Client: The target is an acetyltransferase from bacteria, and the chain shown may be only one domain of it. I have two sequences.
Target: MTEREKMIQGLLYDPMDKELIKGRLNARALLRKIEEIPQDKERQRRHLFKELFAETGERFYIENSFKCDYGYNIYWGEDAYANFGCTILDVAPVHIGENVMLAPSVMIMTATHPLEAKARNSGKEYAKPITIGDNVWIGAGAIVNPGVTIGENSVIGSGAVVTKDVVPNVFAAGNPCRVIKSIAN
Starting binder, a minibinder of 88 residues: SDDDEDIRMIFRFFQFALQENELMLEPNPDLLKNNPRLKELLERMQAVAAEMQAELEKNGGKATPRARELARQFQALYQEDFAAFMAS

This is the structural model for those sequences.
Amino acid sequence: MTEREKMIQGLLYDPMDKELIKGRLNARALLRKIEEIPQDKERQRRHLFKELFAETGERFYIENSFKCDYGYNIYWGEDAYANFGCTILDVAPVHIGENVMLAPSVMIMTATHPLEAKARNSGKEYAKPITIGDNVWIGAGAIVNPGVTIGENSVIGSGAVVTKDVVPNVFAAGNPCRVIKSIAN
Amino acid sequence: SDDDEDIRMIFRFFQFALQENELMLEPNPDLLKNNPRLKELLERMQAVAAEMQAELEKNGGKATPRARELARQFQALYQEDFAAFMAS
């Protein structure tokens, strides 16, 4: 098994593997080029995003300064929107549905470490995949933790820390994030 | 064009941001009463969104220089709004 295969499958893997380092360097290079393209030349920016990501729709809009680990583990649905300064740590797969809106500074983090310090200091890491359902809104500065699924049509309030799955059709907020009310859809 | 579609996606974000504010305020009905700065920010965001609606209707959904300026104004207000919510 390659270290990339271990990483994507959620197994302990070595982040210093040459293929993985090259993947992160490639993502950084593409994101640097995107940052340098004027915002009124969105066709050029979109072309580079399509090269970076595993999958996109035909229409999407991602503001500068987007960051990610690899890019090739991120799957976007149609009509996606991400505002300024969003970060997706795509060590494990991140699936984002149709019509998802990410407000500024949203963090989607698949990477985690063992809680025990000795295991954590081994230099090995693992990750848990994240799924964002169709028509989800994620408010500014929210954090989505490893392994979370956010159900379709739900709204995550600004500043929330999503530590557990969120059912569809709710407004959830806070740290830790909790369901506040149902949303009629 | 691509620019016209992008400006319409940005305007959809305005609508999302205003709806999110309503949801955040519902459990805290006195928040605006006790926070004049937050009330001012929400009123200004609503005004910019209304102006963007009118601009897009007048110009057939096209990315005009005025629409781009309104997008920048809303973005600045939204960043202040988030900070004001987190401080409250």
């Amino acid at each position: 098994m390659t270290e990339r295969e271990k990483m994507i499958q959620g197994l302990l893997y070595d982040p210093m593997d040459k293929e993985l380092i090259k993947g992160r360097l490639n993502a950084r290079a593409l994101l640097r080029k995107i940052e340098e393209i004027p915002q009124d030349k969105e066709r050029q920016r979109r072309h580079l995003f399509k090269e970076l990501f595993a999958e996109t729709g035909e229409r999407f809009y991602i503001e500068n300064s987007f960051k990610c680990d690899y890019g090739y583990n991120i799957y976007w649905g149609e009509d996606a929107y991400a505002n300024f300064g969003c970060t997706i740590l795509d060590v494990a797969p991140v699936h984002i549905g149709e019509n998802v809106m990410l407000a500024p500074s949203v963090m989607i983090m698949t990477a985690t470490h063992p809680l025990e310090a000795k295991a954590r200091n081994s230099g090995k890491e693992y990750a848990k995949p994240i799924t964002i359902g169709d028509n989800v809104w994620i408010g500014a500065g929210a954090i989505v933790n490893p392994g979370v699924t956010i159900g379709e049509n739900s709204v995550i309030g600004s500043g929330a820390v999503v530590t557990k799955d969120v059912v569809p059709n709710v407004f959830a907020a806070g740290n830790p994030c909790r369901v506040i009310k149902s949303i009629a859809n | 064009s691509d620019d016209d579609e992008d400006i319409r996606m940005i305007f959809r974000f305005f609508q999302f941001a205003l709806q999110e504010n309503e949801l955040m305020l519902e459990p805290n009905p006195d928040l605006l009463k006790n926070n004049p700065r937050l009330k001012e920010l929400l009123e200004r965001m609503q005004a910019v969104a209304a102006e963007m609606q009118a601009e897009l209707e007048k110009n057939g959904g096209k990315a005009t220089p005025r629409a781009r300026e309104l997008a920048r104004q809303f973005q600045a207000l939204y960043q202040e709004d988030f900070a004001a919510f987190m401080a409250s």
How does the starting design sit, and what is this picture based on?

Consultant: Both the structures and the effects on binding are computed estimates, and no experiment has tested them. In the model, the binder's helix 1 does most of the work. Near its start, Asp2 and Asp6 form salt bridges with target Arg46, although Asp6 also lies close to the like-charged Glu42. Met9 and Phe13 cover a patch that includes target Tyr81, and Phe16 meets Met101 and Trp137. Glu20 hydrogen-bonds to Ser158, Leu23 touches Val155 and Phe171, and Glu26 pairs with Lys181. Helix 4 adds Gln75, Tyr78, Phe82 and Met86 along one side.

Client: The first step is Phe82→Leu, on helix 4. Ranked against the reference, which binds the target more strongly?

Consultant: Phe82 rests against target Ala140 and Ser158. The reference is predicted to bind more strongly, so it stays. The variant has no pose reliable enough to read contacts from. Leucine is smaller and lacks the aromatic ring, so it may simply cover less of this surface.

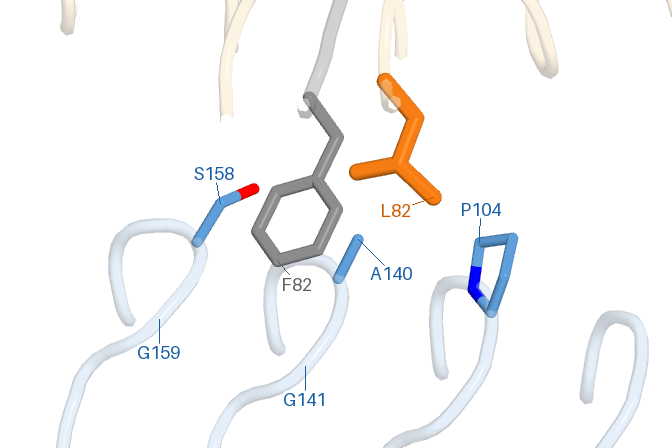
Phe82→Leu, old side chain gray and new one orange, with target Pro104, Ala140, Gly141, Ser158 and Gly159 in blue. Each close-up shows one of several predicted models, with close polar atoms joined by dashes; the text goes by what most predictions agree on, which may be fewer bonds.

Client: Next is Glu20→Lys, in the middle of helix 1. How would binding shift if the binder took it on?

Consultant: Glu20 hydrogen-bonds to Ser158, both to its side chain and to its backbone. Binding would likely weaken a great deal, by prediction, and the reference is unchanged. Again the modelled pose is too uncertain to list new contacts. The mutation swaps a negative charge for a positive one, which probably costs the hydrogen bonds to Ser158.

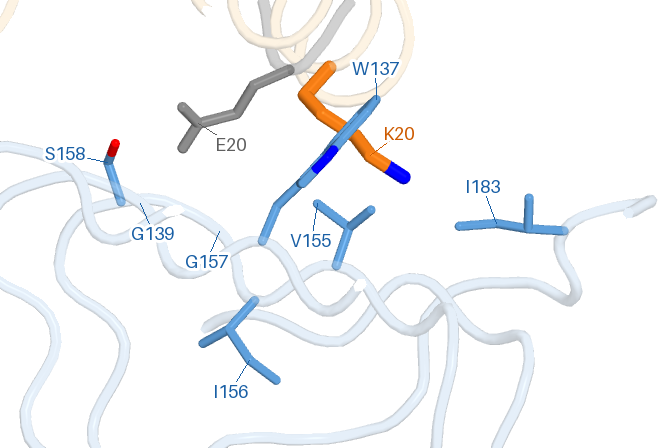
Glu20→Lys, with the variant laid onto the earlier design's pose, near target Trp137, Val155, Gly157 and Ser158.

Client: Now Asn28→Phe, in the loop after helix 1. What happens to binding when the binder carries it?

Consultant: Asn28 has no lasting contact with the target. Binding is nevertheless predicted to improve, and Phe28 joins the reference. The new ring has no steady contact either. Elsewhere, Met24 gains Gly157 while Glu26 loses its packing against Lys181. These contacts don't explain the gain.

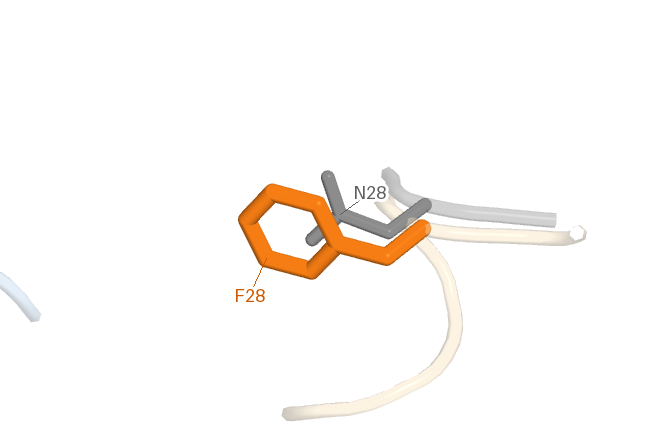
Asn28→Phe in the loop after helix 1, with no target residue close enough to be drawn.

Client: The next step is Phe16→Lys, on helix 1. Which is the stronger binder, variant or reference?

Consultant: Phe16 lies against target Met101 and Trp137. The variant is predicted to be stronger, so Lys16 is carried forward. Lys16 still touches both residues, and Glu20 now reaches Val155. A likely reason is that lysine's long carbon chain can replace the ring's contacts while its charge stays in water.

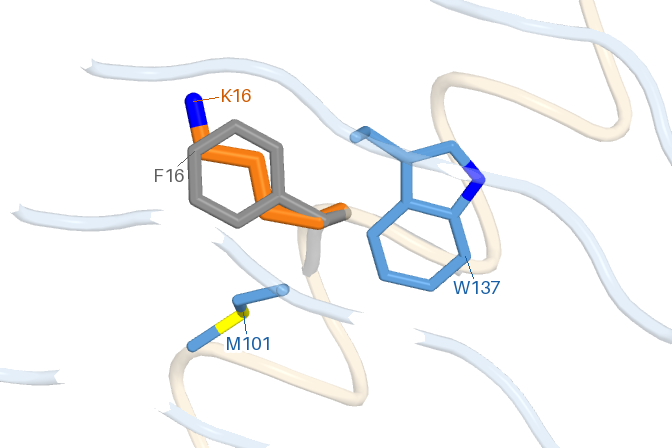
Phe16→Lys beside target Met101 and Trp137.

Client: Then Pro27→Ala, at the end of helix 1. How would that shift binding?

Consultant: Pro27 makes no steady contact. The mutation would probably strengthen binding, according to the models, and Ala27 enters the reference. Ala27 now touches target Ile180. The gain may come from this small nonpolar contact.

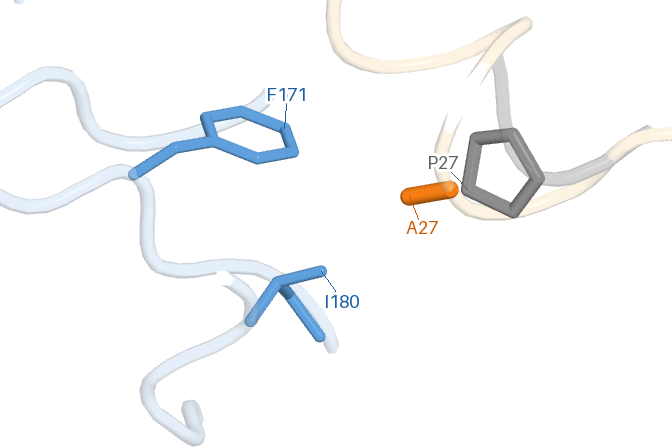
Pro27→Ala near target Phe171 and Ile180.

Client: This step combines three mutations: Arg12→Leu and Glu20→Gln on helix 1, and Phe28→Leu in the loop. What happens to binding?

Consultant: In the current reference, Arg12 touches Met101. Glu20 hydrogen-bonds to Trp137 and Ser158 and lies against Trp137 and Gly157. Phe28 now reaches Ala173 and Ile180. Binding is predicted to deteriorate sharply, and the reference stays. No reliable pose shows what the new side chains do. Losing the charge at position 20 may contribute, but the three mutations can't be separated.

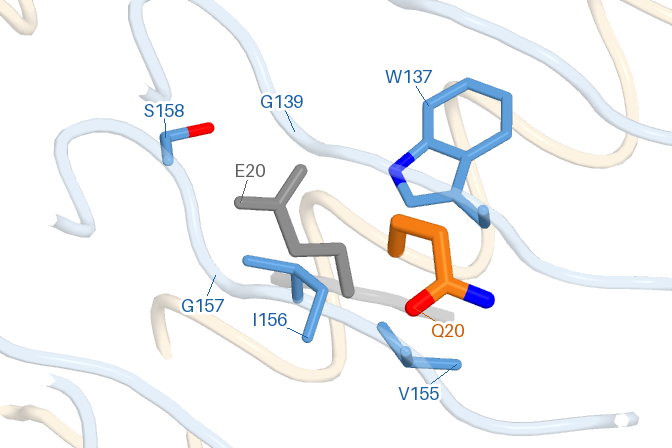
Glu20→Gln, one of the three mutations, near target Trp137, Val155, Gly157 and Ser158.

Client: Next, Phe13→Ile on helix 1. Which ranks higher for binding, this or the reference?

Consultant: Phe13 touches target Tyr81, Asn83, Met101, Ala103 and Trp137. The reference is predicted to bind more strongly and is kept. Ile13 holds on to Tyr81, Met101 and Trp137 but loses Asn83 and Ala103. Nearby, Met9 loses Phe60 and Tyr61, and Leu23 loses Val155. The smaller, non-aromatic side chain probably fills this site less well.

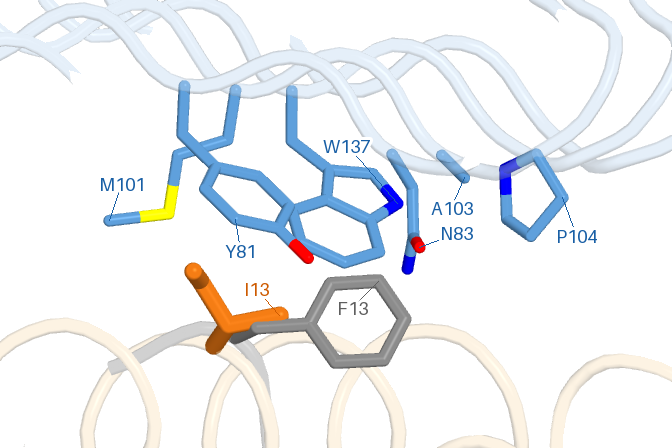
Phe13→Ile among target Tyr81, Asn83, Met101, Ala103, Pro104 and Trp137.

Client: Another triple: Glu20→Asn and Ala27→Ile on helix 1, with Tyr78→Leu on helix 4. How would binding shift?

Consultant: Glu20 has its hydrogen bonds to Trp137 and Ser158, Ala27 touches Ile180, and Tyr78 covers Ala103, Pro104 and Ala140. Binding would likely weaken greatly, by prediction, so the reference holds. The whole pose shifts. Asn20 keeps only Trp137, and Leu78 touches Tyr81 instead of its old partners. Ile27 meets Lys181 and Ile183, and its backbone hydrogen-bonds to Lys181. Asp6 loses Tyr61, and Glu5 loses its salt bridge with Arg59. The lost hydrogen bonds at position 20 may matter, but no single mutation can be blamed.

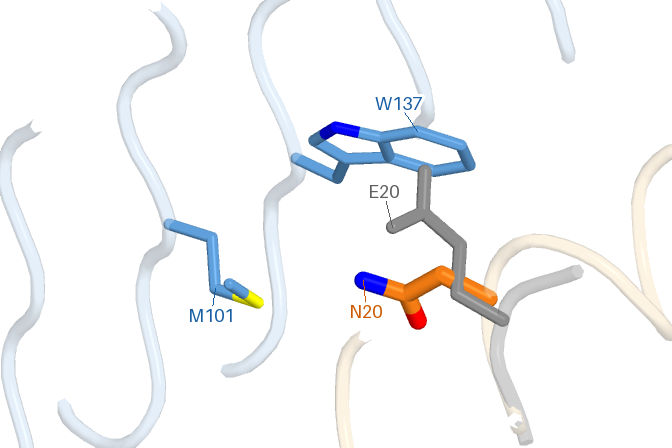
Glu20→Asn, with the old binder laid onto the new pose, near target Met101 and Trp137.

Client: Now Ala17→Asn, on helix 1. What happens to binding with this one?

Consultant: Ala17 sits against target Trp137. Binding probably deteriorates in the predictions, and the reference is unchanged. Asn17 touches the same tryptophan, so the contacts don't account for the loss. One possibility is that a larger, polar side chain suits this spot poorly.

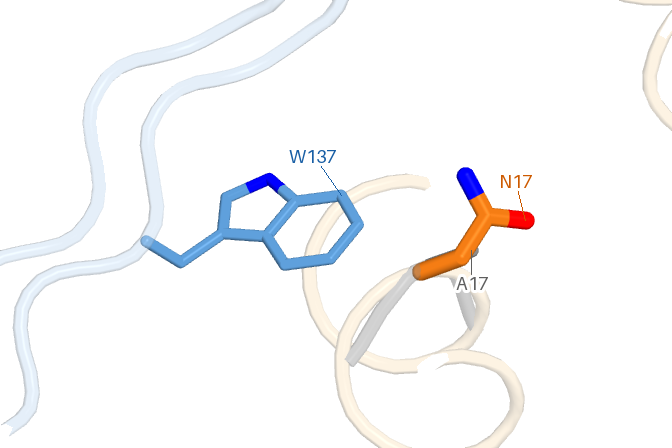
Ala17→Asn beside target Trp137.

Client: Position 20 again, alone this time: Glu20→Phe. Which binds more strongly, variant or reference?

Consultant: Glu20 still hydrogen-bonds to Trp137 and Ser158. The reference is predicted to be far stronger, and it stays. Phe20 lies against Trp137, Gly139, Val155 and Gly157, so it is well packed, but it can't make the side-chain hydrogen bonds. That loss probably outweighs the added contact.

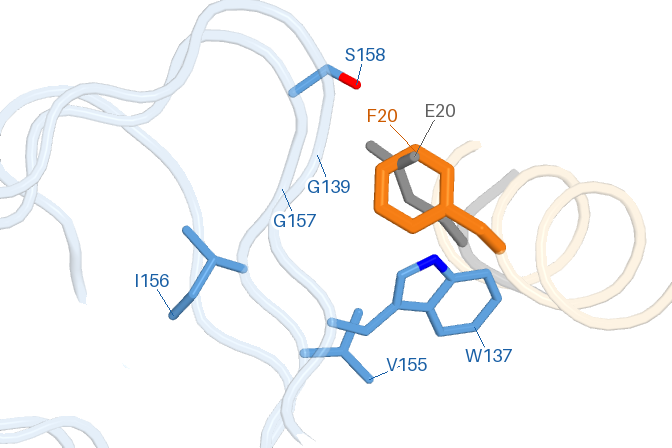
Glu20→Phe near target Trp137, Gly139, Val155, Gly157 and Ser158.

Client: Next, Leu23→Val, one turn further along helix 1. How would it shift binding?

Consultant: Leu23 touches target Val155 and Phe171. The change would likely weaken binding by a wide margin, as modelled, and is not kept. Val23 still meets Phe171 but loses Val155, and Glu20 loses its hydrogen bond to Trp137. Valine is shorter, which probably explains the lost reach.

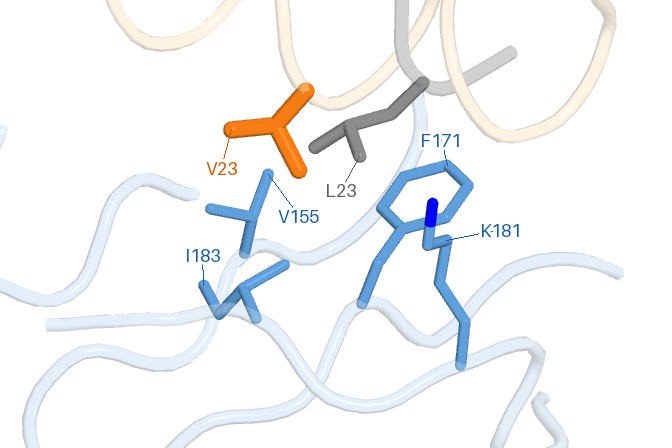
Leu23→Val near target Val155, Phe171, Lys181 and Ile183.

Client: Then Met9→Leu, on helix 1. What does it do to binding?

Consultant: Met9 touches target Phe60, Tyr61, Asp79 and Tyr81. Binding is predicted to improve, and Leu9 becomes part of the reference. It keeps all four contacts and adds Met101. This extra nonpolar contact may be the source of the gain.

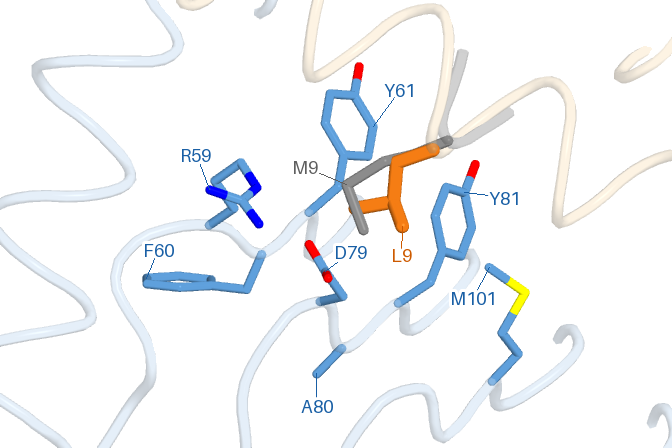
Met9→Leu among target Phe60, Tyr61, Asp79, Tyr81 and Met101.

Client: Three together on helix 1: Asp6→Ala, Leu9→Met and Glu20→Asp. Which ranks higher, this variant or the reference?

Consultant: Asp6 has its salt bridge with Arg46 and touches Tyr61. Leu9 has the contacts just described, and Glu20 its hydrogen bonds to Trp137 and Ser158. The reference is predicted to bind more strongly and remains. Ala6 touches Glu42 and Tyr61, Met9 loses Met101, and Asp20 keeps a hydrogen bond to Ser158 but none to Trp137. Asp2 picks up a salt bridge with Arg46, which evidently doesn't make up the difference. Aspartate's shorter side chain may be part of the cause, though the mutations came together.

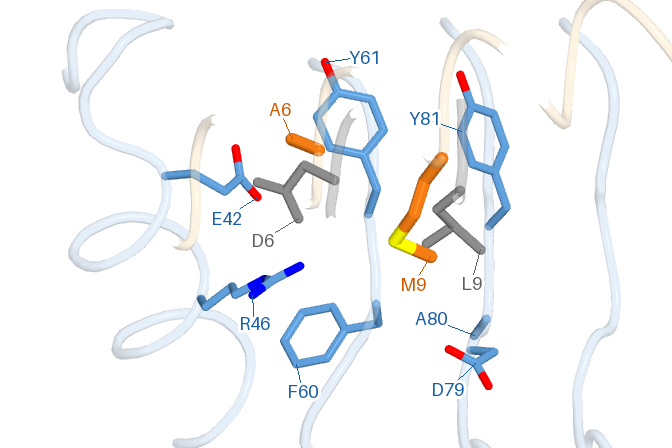
Asp6→Ala and Leu9→Met near target Glu42, Arg46, Phe60, Tyr61 and Tyr81.

Client: Another three on helix 1: Leu9→Ile, Phe13→Ser and Met24→Ala. How would binding shift?

Consultant: Leu9 and Phe13 both touch Tyr81 and Met101, among others, and Met24 touches Gly157 and Phe171. Binding would likely weaken, by prediction, so the reference stands. Ile9 touches Arg59, Phe60 and Tyr81, Ser13 keeps only Tyr81, and Ala24 has just a faint contact with Phe171. Less nonpolar surface is the probable cause, with no way to divide the blame.

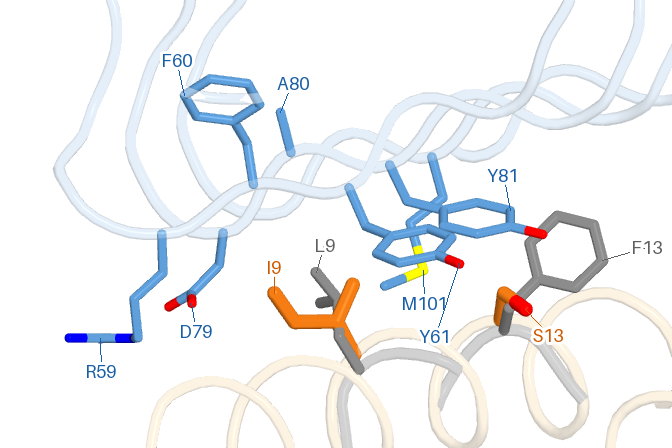
Leu9→Ile and Phe13→Ser near target Arg59, Phe60, Tyr61, Tyr81 and Met101.

Client: Again three on helix 1: Glu5→Asp, Arg8→Gln and Ile10→Lys. What happens to binding?

Consultant: Glu5 touches target Arg59, Arg8 touches nothing steadily, and Ile10 lies against Tyr61 and Tyr81. Binding is predicted to improve, and all three are carried forward. Asp5 still meets Arg59, and Gln8 remains without contact. Lys10 keeps both tyrosines and adds a hydrogen bond to Tyr61, even as Leu9, Arg12 and Lys16 lose Met101. That new bond may help, but the gain belongs to the set.

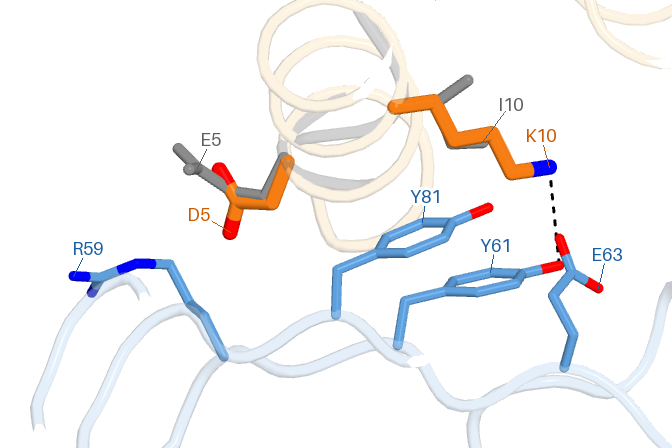
Glu5→Asp and Ile10→Lys near target Arg59, Tyr61, Glu63 and Tyr81.

Client: Now Asp6→Ala by itself. Which is the stronger binder?

Consultant: Asp6 holds its salt bridge with Arg46 and touches Tyr61. The reference is predicted to be stronger and is retained. Ala6 keeps Tyr61 but can't pair with Arg46, and Lys10 loses its hydrogen bond to Tyr61. Asp2 moves in against Glu42, Arg43 and Arg46. Removing the negative charge facing Arg46 is the likely reason for the loss.

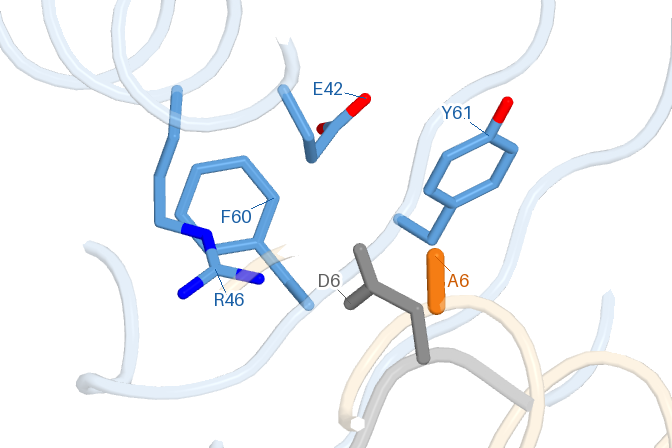
Asp6→Ala near target Glu42, Arg46, Phe60 and Tyr61.

Client: Where does that leave the best design?

Consultant: It is the reference as it now stands, with Asp5, Gln8, Leu9, Lys10, Lys16, Ala27 and Phe28. It is predicted to bind far more strongly than the starting design.
Final binder: SDDDDDIQLKFRFFQKALQENELMLEAFPDLLKNNPRLKELLERMQAVAAEMQAELEKNGGKATPRARELARQFQALYQEDFAAFMAS

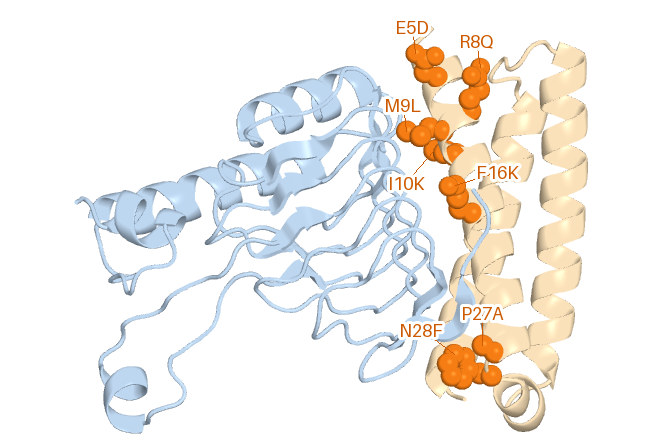
The whole final complex, target pale blue and binder pale orange, with the side chains that differ from the start as orange spheres.

Client: So what does this target want from a binder?

Consultant: The predictions favor a helix that changes character along its length. At position 6 they favor a negative charge facing target Arg46. Positions 9 and 13 want nonpolar bulk around Tyr81: leucine is preferred to methionine at 9, and phenylalanine to isoleucine at 13. Lysine does well at 16 beside Trp137, and perhaps at 10 beside Tyr61, though there it arrived with two other mutations. Position 17 favors small alanine over asparagine.

Position 20 is the most demanding. Glutamate hydrogen-bonds to Trp137 and Ser158, and lysine and phenylalanine each cost a great deal. Glutamine, asparagine and aspartate appear only in losing combinations, so their own effects are unknown. Leucine at 23 reaches Val155 and Phe171, where valine falls short. Alanine at 27 and phenylalanine at 28 are favored near Ile180, though the contacts don't explain the gain at 28. On helix 4, position 82 favors phenylalanine over leucine.

The things to avoid are losing the acid at 6 or 20, and trimming the nonpolar side chains at 13, 23 and 82.